User: What holds a designed binder against an exposed arginine in a target's loop, with an aspartate just before it? The target is DUF1643 domain-containing protein, from Actinomycetota, and the binder is a 63-residue minibinder.

Target sequence: MAVNQLRLLAVLLNPPRSTSGARTLGAVQRAAAVLGFGDLTIANLFADRTMDVIELNHLDSHSPWPANQSQIATQLSLADGVLAGWGVAGASGAFRCERARRAQWLYTAAAAAGHETIWMVGGEPRHPSRWHQFVADAHGRTPGGSFEERLAHVLVAVPTPAPAAGRTPLPAAVSPRAQLGEKRPTRPVARSL
Starting binder sequence: SRLDDAWQRYFAAEQAYYAYWIETGGNRTGEQREELRRLDSIEDSAYKAYRRAKRAARREGRR

Predicted complex (target, then binder):
């Protein structure tokens, strides 16, 4: 039994497609290895594969989001760490608003499951498909290390955002690990000197 | 419901694909690549069925 591996849950925007999504899955797997997680699971904020599927007028009555929330909550309770990678680049309109709402739910659910920090590339929930460009182009001063070495320098344990006052009650399911006081990697903010 | 069942089948197929991709990471054999293609096909079929169920549920809700 492989019982000693720490588990990372990576939360993405929508499902990476099969082998055409291999870059995304490969990047997340490398991040898990860099962070010392031997096991990896994937969740997605949106069930639909395309970014241009806009069905917000049906979200409350026919959306899979409530069922997806239940599945993600279960994955959070089993995870030793969480990585956020649903993207920072500008979607527009109602889709951008809905992404933000689901991200807020994710932060609340992660906190309820005992995740005091969330891993992010460059301190933001950057999508893994953009990580190679981010470590190569955005910083320009990378000293020529491997992708994994560059990634290690920019993976940040960000404090899990707290919900604002007046919030909806948290999900009832609470991770047994959180109740036992088990620790996650605890560098909540990069030492920004 | 039909939508809930289709969602659950799609979710299961998606998670099975991820699990196998993660388990076999690195240098995959030809058999492992073929299995990934099979799981991808199952996920795609389940997604399309989920989309059909979603459209049907919307039509029923608009009466």
């Amino acid at each position: 039994m492989a019982v000693n591996q720490l588990r990372l849950l990576a939360v993405l925007l929508n499902p990476p497609r099969s082998t055409s999504g291999a870059r995304t899955l490969g990047a997340v797997q490398r991040a898990a290895a860099v962070l010392g997680f031997g096991d990896l699971t994937i969740a997605n904020l949106f069930a639909d594969r395309t970014m241009d599927v806009i069905e917000l007028n049906h979200l409350d009555s026919h959306s899979p989001w409530p069922a997806n929330q239940s599945q993600i909550a279960t994955q959070l309770s089993l995870a030793d760490g969480v990585l956020a990678g649903w993207g920072v680049a500008g979607a527009s309109g109602a889709f951008r608003c809905e992404r933000a709402r689901r991200a807020q739910w994710l932060y609340t659910a992660a906190a309820a499951a005992g995740h005091e920090t969330i891993w992010m590339v460059g301190g933001e929930p950057r999508h893994p498909s953009r990580w190679h460009q981010f470590v190569a182009d955005a910083h320009g001063r990378t000293p020529g290390g491997s992708f994994e070495e560059r990634l290690a320098h920019v993976l940040v344990a960000v404090p899990t955002p707290a919900p604002a006052a007046g919030r909806t009650p948290l999900p009832a399911a609470v991770s047994p690990r959180a109740q036992l006081g088990e620790k996650r990697p605890t560098r909540p903010v990069a030492r920004s000197l | 419901s039909r939508l809930d069942d289709a969602w659950q089948r799609y979710f299961a197929a998606e998670q099975a694909y991820y699990a196998y991709w993660i388990e076999t990471g690195g240098n995959r054999t030809g058999e492992q690549r073929e299995e990934l293609r099979r799981l991808d096909s199952i996920e795609d079929s389940a997604y399309k069925a989920y989309r059909r169920a979603k459209r049907a549920a919307r039509r029923e809700g608009r009466r």

How does the starting design meet that arginine?

Advisor: These structures and outcomes are all computed predictions; no assay has measured any of this binding. In the starting model, the target's Arg49 faces acids Glu43 and Asp44 on the binder's helix 2, with Tyr47 beside them. Helix 1 covers a greasier area, where the binder's Tyr18 and Trp21 reach target residues such as Pro16, Leu25 and Ile42. The starting design is the first incumbent, and each step is compared with the incumbent of its moment.

User: Take p.Asp44Tyr first. Asp44 forms a salt bridge with target Arg49. What does an aromatic ring do there?

Advisor: Computed binding goes down, so the incumbent stays. Tyr44 makes only marginal contact with target Arg17 and Arg49, and binder Asp40 loses its contacts with target Ser18. A likely reason is charge: tyrosine is neutral and cannot replace the salt bridge.

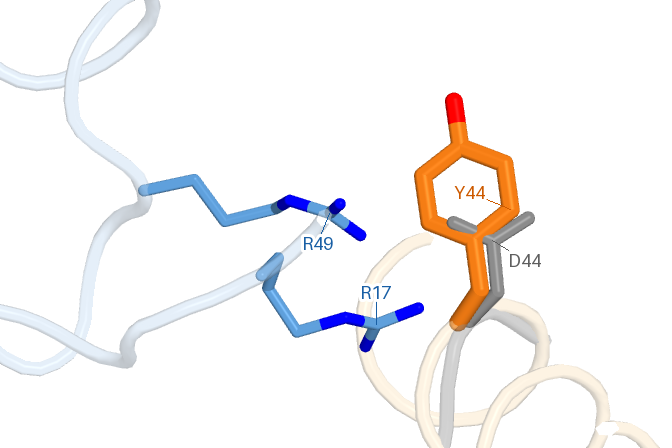
p.Asp44Tyr on the binder, with target Arg17 and Arg49; old side chain gray, new one orange, target residues blue. Each close-up shows one of several predicted models, with close polar atoms joined by dashes; only those that persist from model to model count as bonds in the text.

User: Next, on helix 1, p.Tyr18Met. Tyr18 lies against target Pro16, Leu25 and Ile42 and hydrogen-bonds to target Asn44. Does a flexible, greasy chain serve as well?

Advisor: This variant is expected to be a far weaker binder, and the incumbent is kept. The model settles on no reliable placement, so there are no new contacts to read. Methionine is greasy but has no hydroxyl, which may matter beside a polar asparagine.

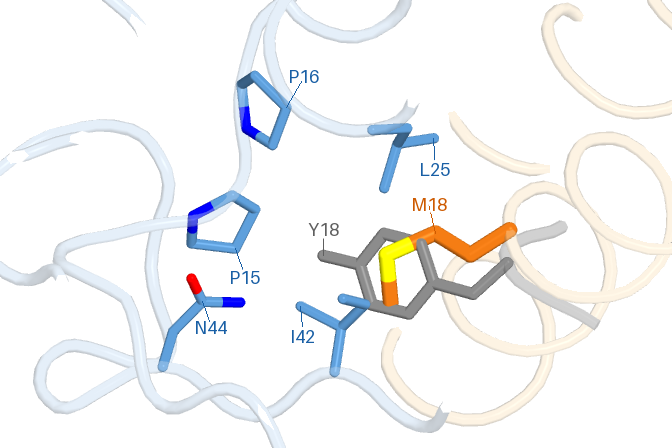
p.Tyr18Met on the binder, with target Pro15, Pro16, Leu25, Ile42 and Asn44.

User: What about p.Glu14Ala, one helical turn earlier? Glu14 rests on target Pro15 and hydrogen-bonds to target Asn44.

Advisor: It comes out far behind in the prediction, leaving the incumbent in place. Again the pose is too uncertain to give contacts. Alanine's side chain is small and nonpolar, so it probably can supply neither the hydrogen bond nor the same cover over the proline.

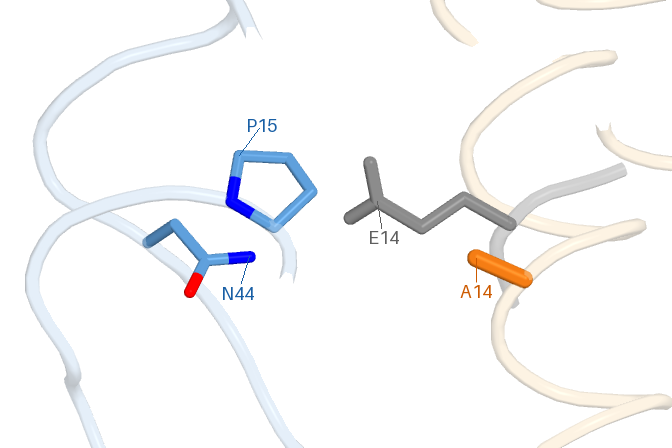
p.Glu14Ala on the binder, with target Pro15 and Asn44.

User: On helix 2, consider p.Tyr50Phe, which removes only a hydroxyl. Tyr50 sits against target Ala47 and Pro64.

Advisor: Computed binding holds about level, and the incumbent remains. Phe50 keeps both contacts, though binder Asp40 no longer rests on target Ser18. The hydroxyl had no listed partner here, so the ring is probably what counts in this setting.

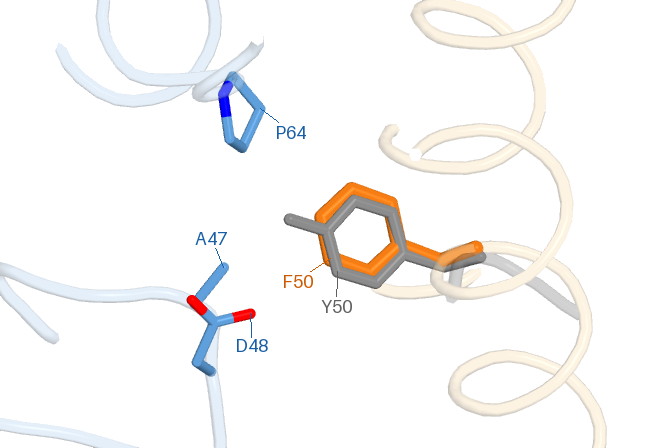
p.Tyr50Phe on the binder, with target Ala47, Asp48 and Pro64.

User: Back to position 18, with p.Tyr18Trp. The tyrosine still touches target Pro16, Leu25 and Ile42 and bonds to Asn44. Can a larger aromatic take over?

Advisor: The tryptophan variant is expected to bind far more weakly, so Tyr18 stays in the incumbent. No dependable pose emerges. Being aromatic is evidently not enough; the extra bulk may be hard to accommodate.

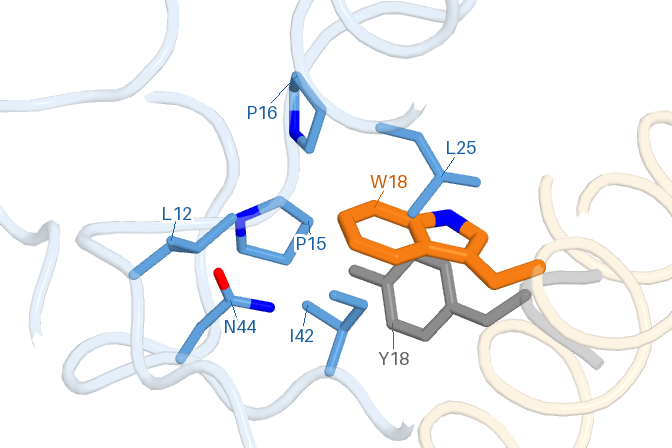
p.Tyr18Trp on the binder, with target Leu12, Pro15, Pro16, Leu25, Ile42 and Asn44.

User: Now a joint step: p.Phe11Leu + p.Tyr18Val + p.Gly61Asn + p.Arg62His. What did the old residues do?

Advisor: Phe11 covers target Gln71, Tyr18 has the contacts already described, Gly61 lightly grazes target His62, and Arg62 has no steady target contact. Together, the four substitutions put the design far behind in the prediction, and none is carried forward. The pose is unreliable. Losing Tyr18 again fits the earlier results, but this step cannot separate its share from the other three.

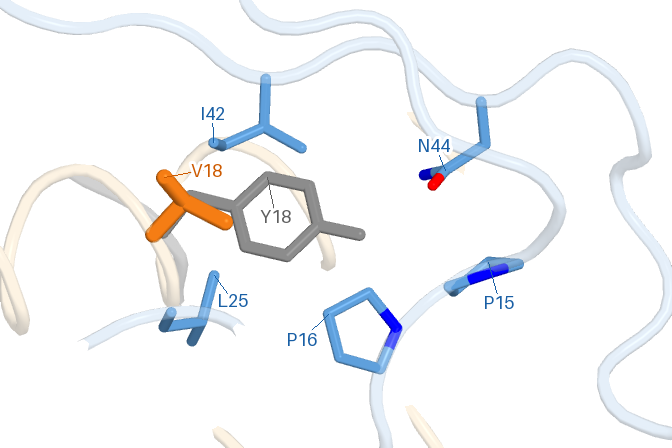
p.Tyr18Val laid onto the earlier design's pose, with target Pro15, Pro16, Leu25, Ile42 and Asn44.

User: Another joint step: p.Gln15Leu + p.Asp40Glu + p.Tyr47Trp + p.Ala57Gly. Which contacts are at stake?

Advisor: Gln15 hydrogen-bonds to the backbone of target Ile42. Asp40 bonds to and touches target Ser18. Tyr47 lies on target Asp48 and Arg49 and bonds to Arg49's backbone. Ala57 touches target His62, and its own backbone bonds to that residue. With all four changed, computed binding drops sharply, and the incumbent is unchanged. No trustworthy contacts replace the old ones, and the blame cannot be assigned to any one substitution.

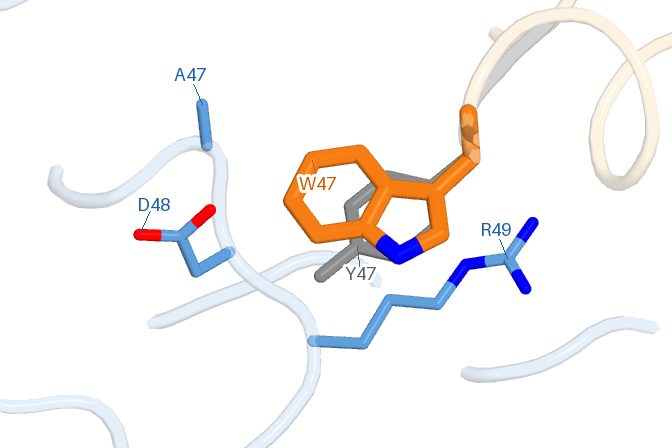
p.Tyr47Trp laid onto the earlier design's pose, with target Ala47, Asp48 and Arg49.

User: Near the start of helix 1, try p.Asp4Met. Asp4 has no steady contact with the target.

Advisor: Computed binding goes up, and Met4 joins the new incumbent. The methionine now lies against target Pro64. A greasy chain probably suits that proline better than a charged one that was doing little.

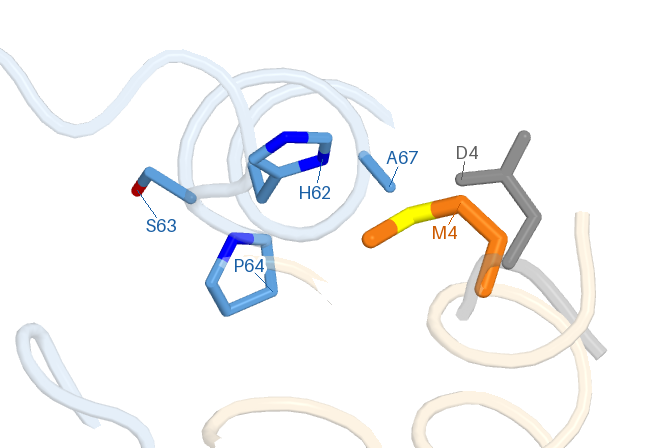
p.Asp4Met on the binder, with target His62, Ser63, Pro64 and Ala67.

User: With Met4 in place, what of p.Trp7Tyr? Trp7 covers target Pro64, Ala67, Asn68 and Gln71.

Advisor: The tyrosine version comes out ahead in the prediction and becomes the incumbent. Tyr7 keeps Pro64, Ala67 and Asn68, gives up Gln71, reaches target Ala47 and adds a hydrogen bond to Asn68. Binder Arg58 also gains contact with target His58. A smaller ring with a hydroxyl plausibly suits this mixed greasy and polar patch.

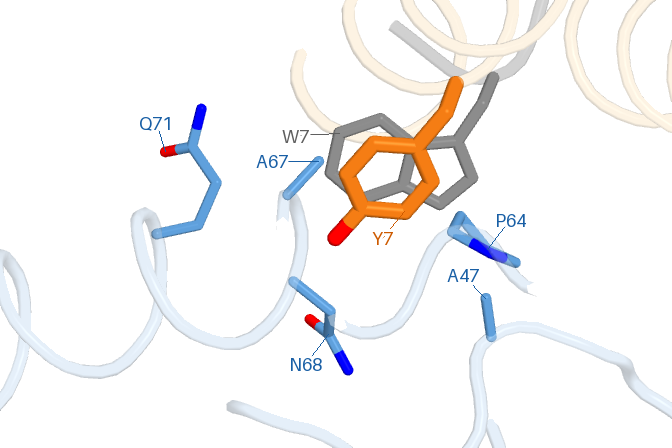
p.Trp7Tyr on the binder, with target Ala47, Pro64, Ala67, Asn68 and Gln71.

User: Then p.Leu3Phe. Leu3 sits on target His62. Is an aromatic ring more useful?

Advisor: The two are expected to bind about equally well, so the incumbent keeps Leu3. Phe3 spreads over target His62, Ser63 and Pro64. Meanwhile, binder Tyr7 and Tyr10 lose their packing against target Ala47, and Asp44 loses a salt bridge with target Arg17. Those losses may offset the wider contact.

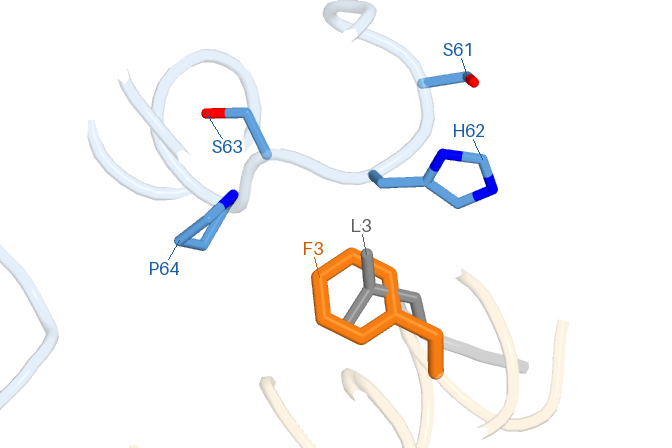
p.Leu3Phe on the binder, with target Ser61, His62, Ser63 and Pro64.

User: And p.Phe11Tyr, also on helix 1? Phe11 rests on target Gln71.

Advisor: There is little to separate them in computed binding, and Phe11 stays in the incumbent. Tyr11 makes the same contact. Elsewhere, Arg58 gains a salt bridge with target Asp60 but leaves His58, while Tyr7 loses Ala47 and Asp44 loses Arg17. The added hydroxyl finds no listed partner, consistent with the flat result.

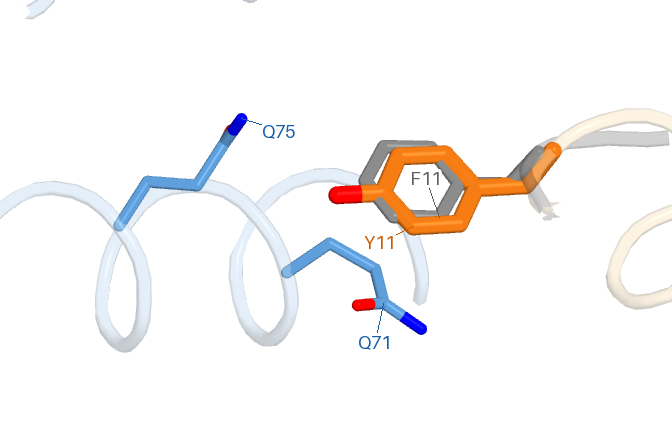
p.Phe11Tyr on the binder, with target Gln71 and Gln75.

User: Position 47 alone now: p.Tyr47Phe. Tyr47 lies on target Asp48 and Arg49 and hydrogen-bonds to Arg49's backbone.

Advisor: This one is expected to be a far weaker binder, and the incumbent holds. Phe47 still covers both residues but loses the hydrogen bond. Glu43 moves onto Arg49, while Tyr50 and Arg51 lose their contacts with target Asp48. The missing hydroxyl is the likely root, since the ring's own packing survives.

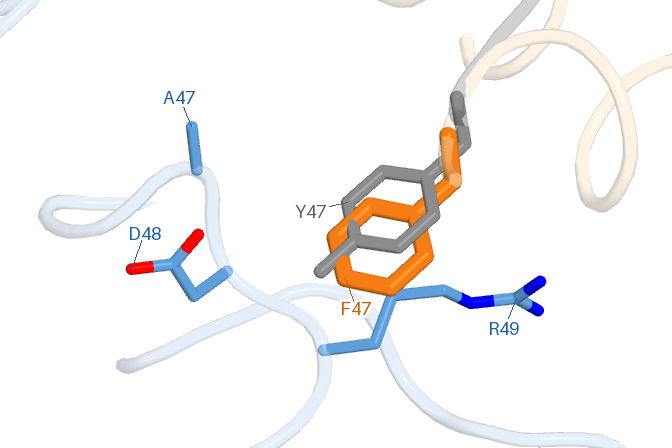
p.Tyr47Phe on the binder, with target Ala47, Asp48 and Arg49.

User: Near the end of helix 2, p.Gly61Ser. Gly61 only grazes target His62.

Advisor: Computed binding is essentially unchanged, so glycine remains in the incumbent. Ser61 grazes His62 in the same way, although Ala57's backbone loses its hydrogen bond to that histidine. A small change at such a light contact would plausibly matter little.

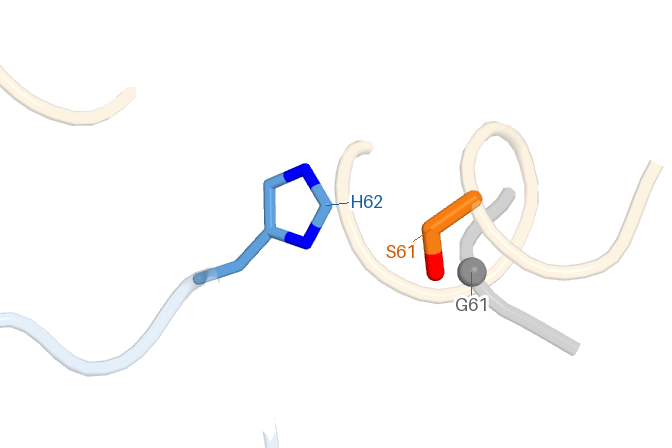
p.Gly61Ser on the binder, with target His62.

User: What if several go in together: p.Leu3Phe + p.Phe11Tyr + p.Arg51Lys + p.Gly61Ser? Leu3, Phe11 and Gly61 have the contacts just discussed; Arg51 forms salt bridges with target Asp48 and Glu55.

Advisor: The combination comes out ahead in the prediction, and all four enter the incumbent. Phe3 again reaches His62, Ser63 and Pro64, Tyr11 stays on Gln71, and Ser61 still grazes His62. Lys51 keeps Asp48 but not Glu55. Tyr7 and Tyr10 lose Ala47, and Gln15 loses a bond to target Gln75. The contacts don't explain the gain. Three of these substitutions were level alone, and p.Arg51Lys was not tried alone, so none can take the credit.

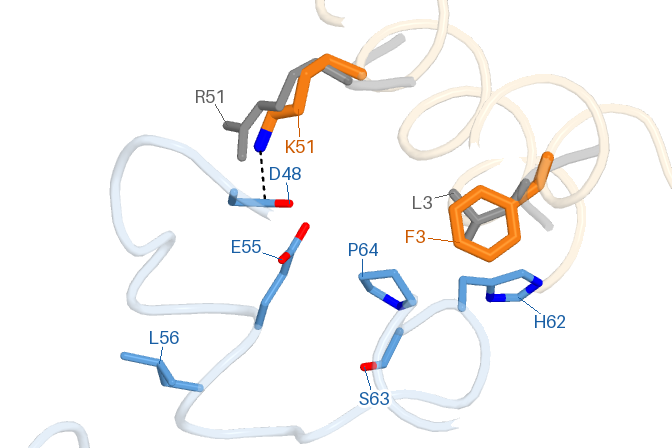
p.Arg51Lys and p.Leu3Phe on the binder, with target Asp48, Glu55, Leu56, His62, Ser63 and Pro64.

User: From that incumbent, p.Arg58Asp reverses a charge on helix 2. Arg58 forms salt bridges with target Glu55 and Asp60.

Advisor: Computed binding stays about where it was, and Arg58 is retained. Asp58 has only slight contact with target His62. Tyr7 gains Gln71, and Lys54 swaps its salt bridge with Asp48 for a hydrogen bond to His62's backbone. Losing two salt bridges would normally suggest a cost; the contact changes don't clearly explain why none appears.

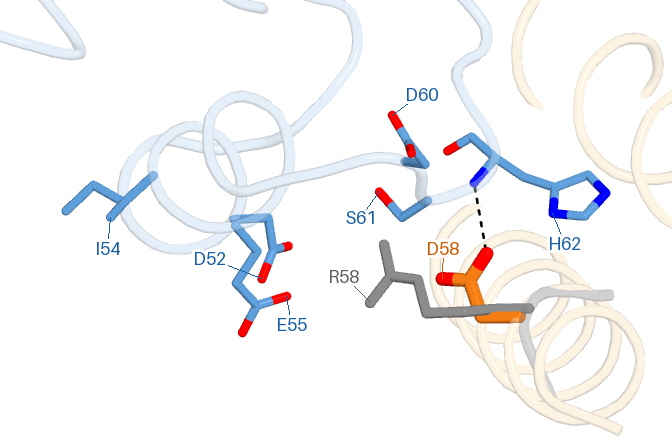
p.Arg58Asp on the binder, with target Asp52, Ile54, Glu55, Asp60, Ser61 and His62.

User: And p.Glu43Lys, another charge reversal? Glu43 forms a salt bridge with target Arg17.

Advisor: The variant is expected to bind about as well as the incumbent, which keeps Glu43. Lys43 sits near target Arg49, a like charge. Asp40 gains a hydrogen bond to Ser18, while Tyr10 loses its bond to Ala47's backbone. The new bond may partly offset the lost salt bridge, but that is uncertain.

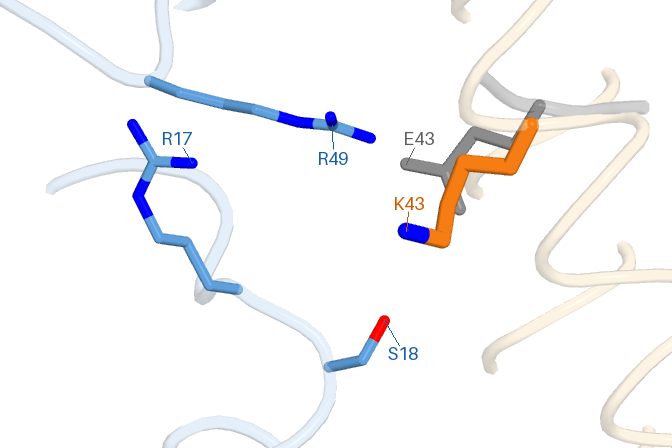
p.Glu43Lys on the binder, with target Arg17, Ser18 and Arg49.

User: Which design is best overall, and what does this target want from a binder?

Advisor: The best is the incumbent carrying p.Leu3Phe + p.Asp4Met + p.Trp7Tyr + p.Phe11Tyr + p.Arg51Lys + p.Gly61Ser. It is predicted to bind far more strongly than the starting design.

Final binder sequence: SRFMDAYQRYYAAEQAYYAYWIETGGNRTGEQREELRRLDSIEDSAYKAYKRAKRAARRESRR

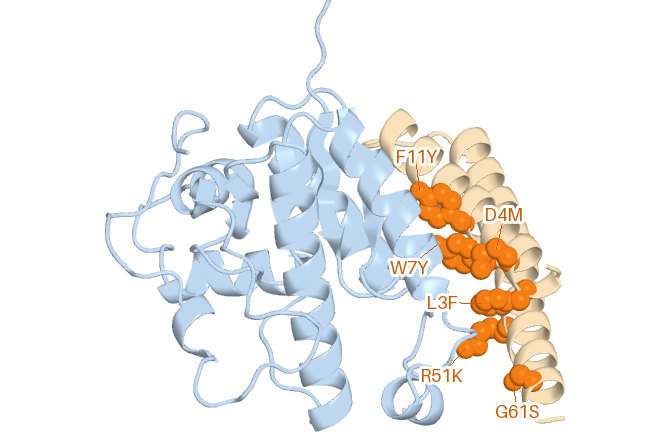
The whole final complex, target pale blue and binder pale orange, with side chains that differ from the start as orange spheres.

The predictions favor keeping Tyr18 against target Pro16, Leu25, Ile42 and Asn44: methionine and tryptophan each fared far worse, and valine did too, though in company. Keep Glu14 for Pro15 and Asn44, and Tyr47 with its hydroxyl for Arg49's backbone. An acid at 44 suits Arg49 better than a neutral ring.

Near Pro64 and Ala67, they favor a greasy residue at 4 and tyrosine over tryptophan at 7. Positions 3, 11 and 61 tolerated their single substitutions, as did 50 when its hydroxyl was removed from the starting design. Positions 43 and 58 even tolerated charge reversal, so a drawn salt bridge is not proof of importance. Gln15, Asp40 and Ala57 changed only in a group, and Trp21 never changed, so their own weight remains open.

Avoid trimming Glu14, resizing Tyr18 or stripping Tyr47's hydroxyl, and judge each aromatic by its own surroundings: losing a hydroxyl was predicted to be harmless at 50 but very costly at 47.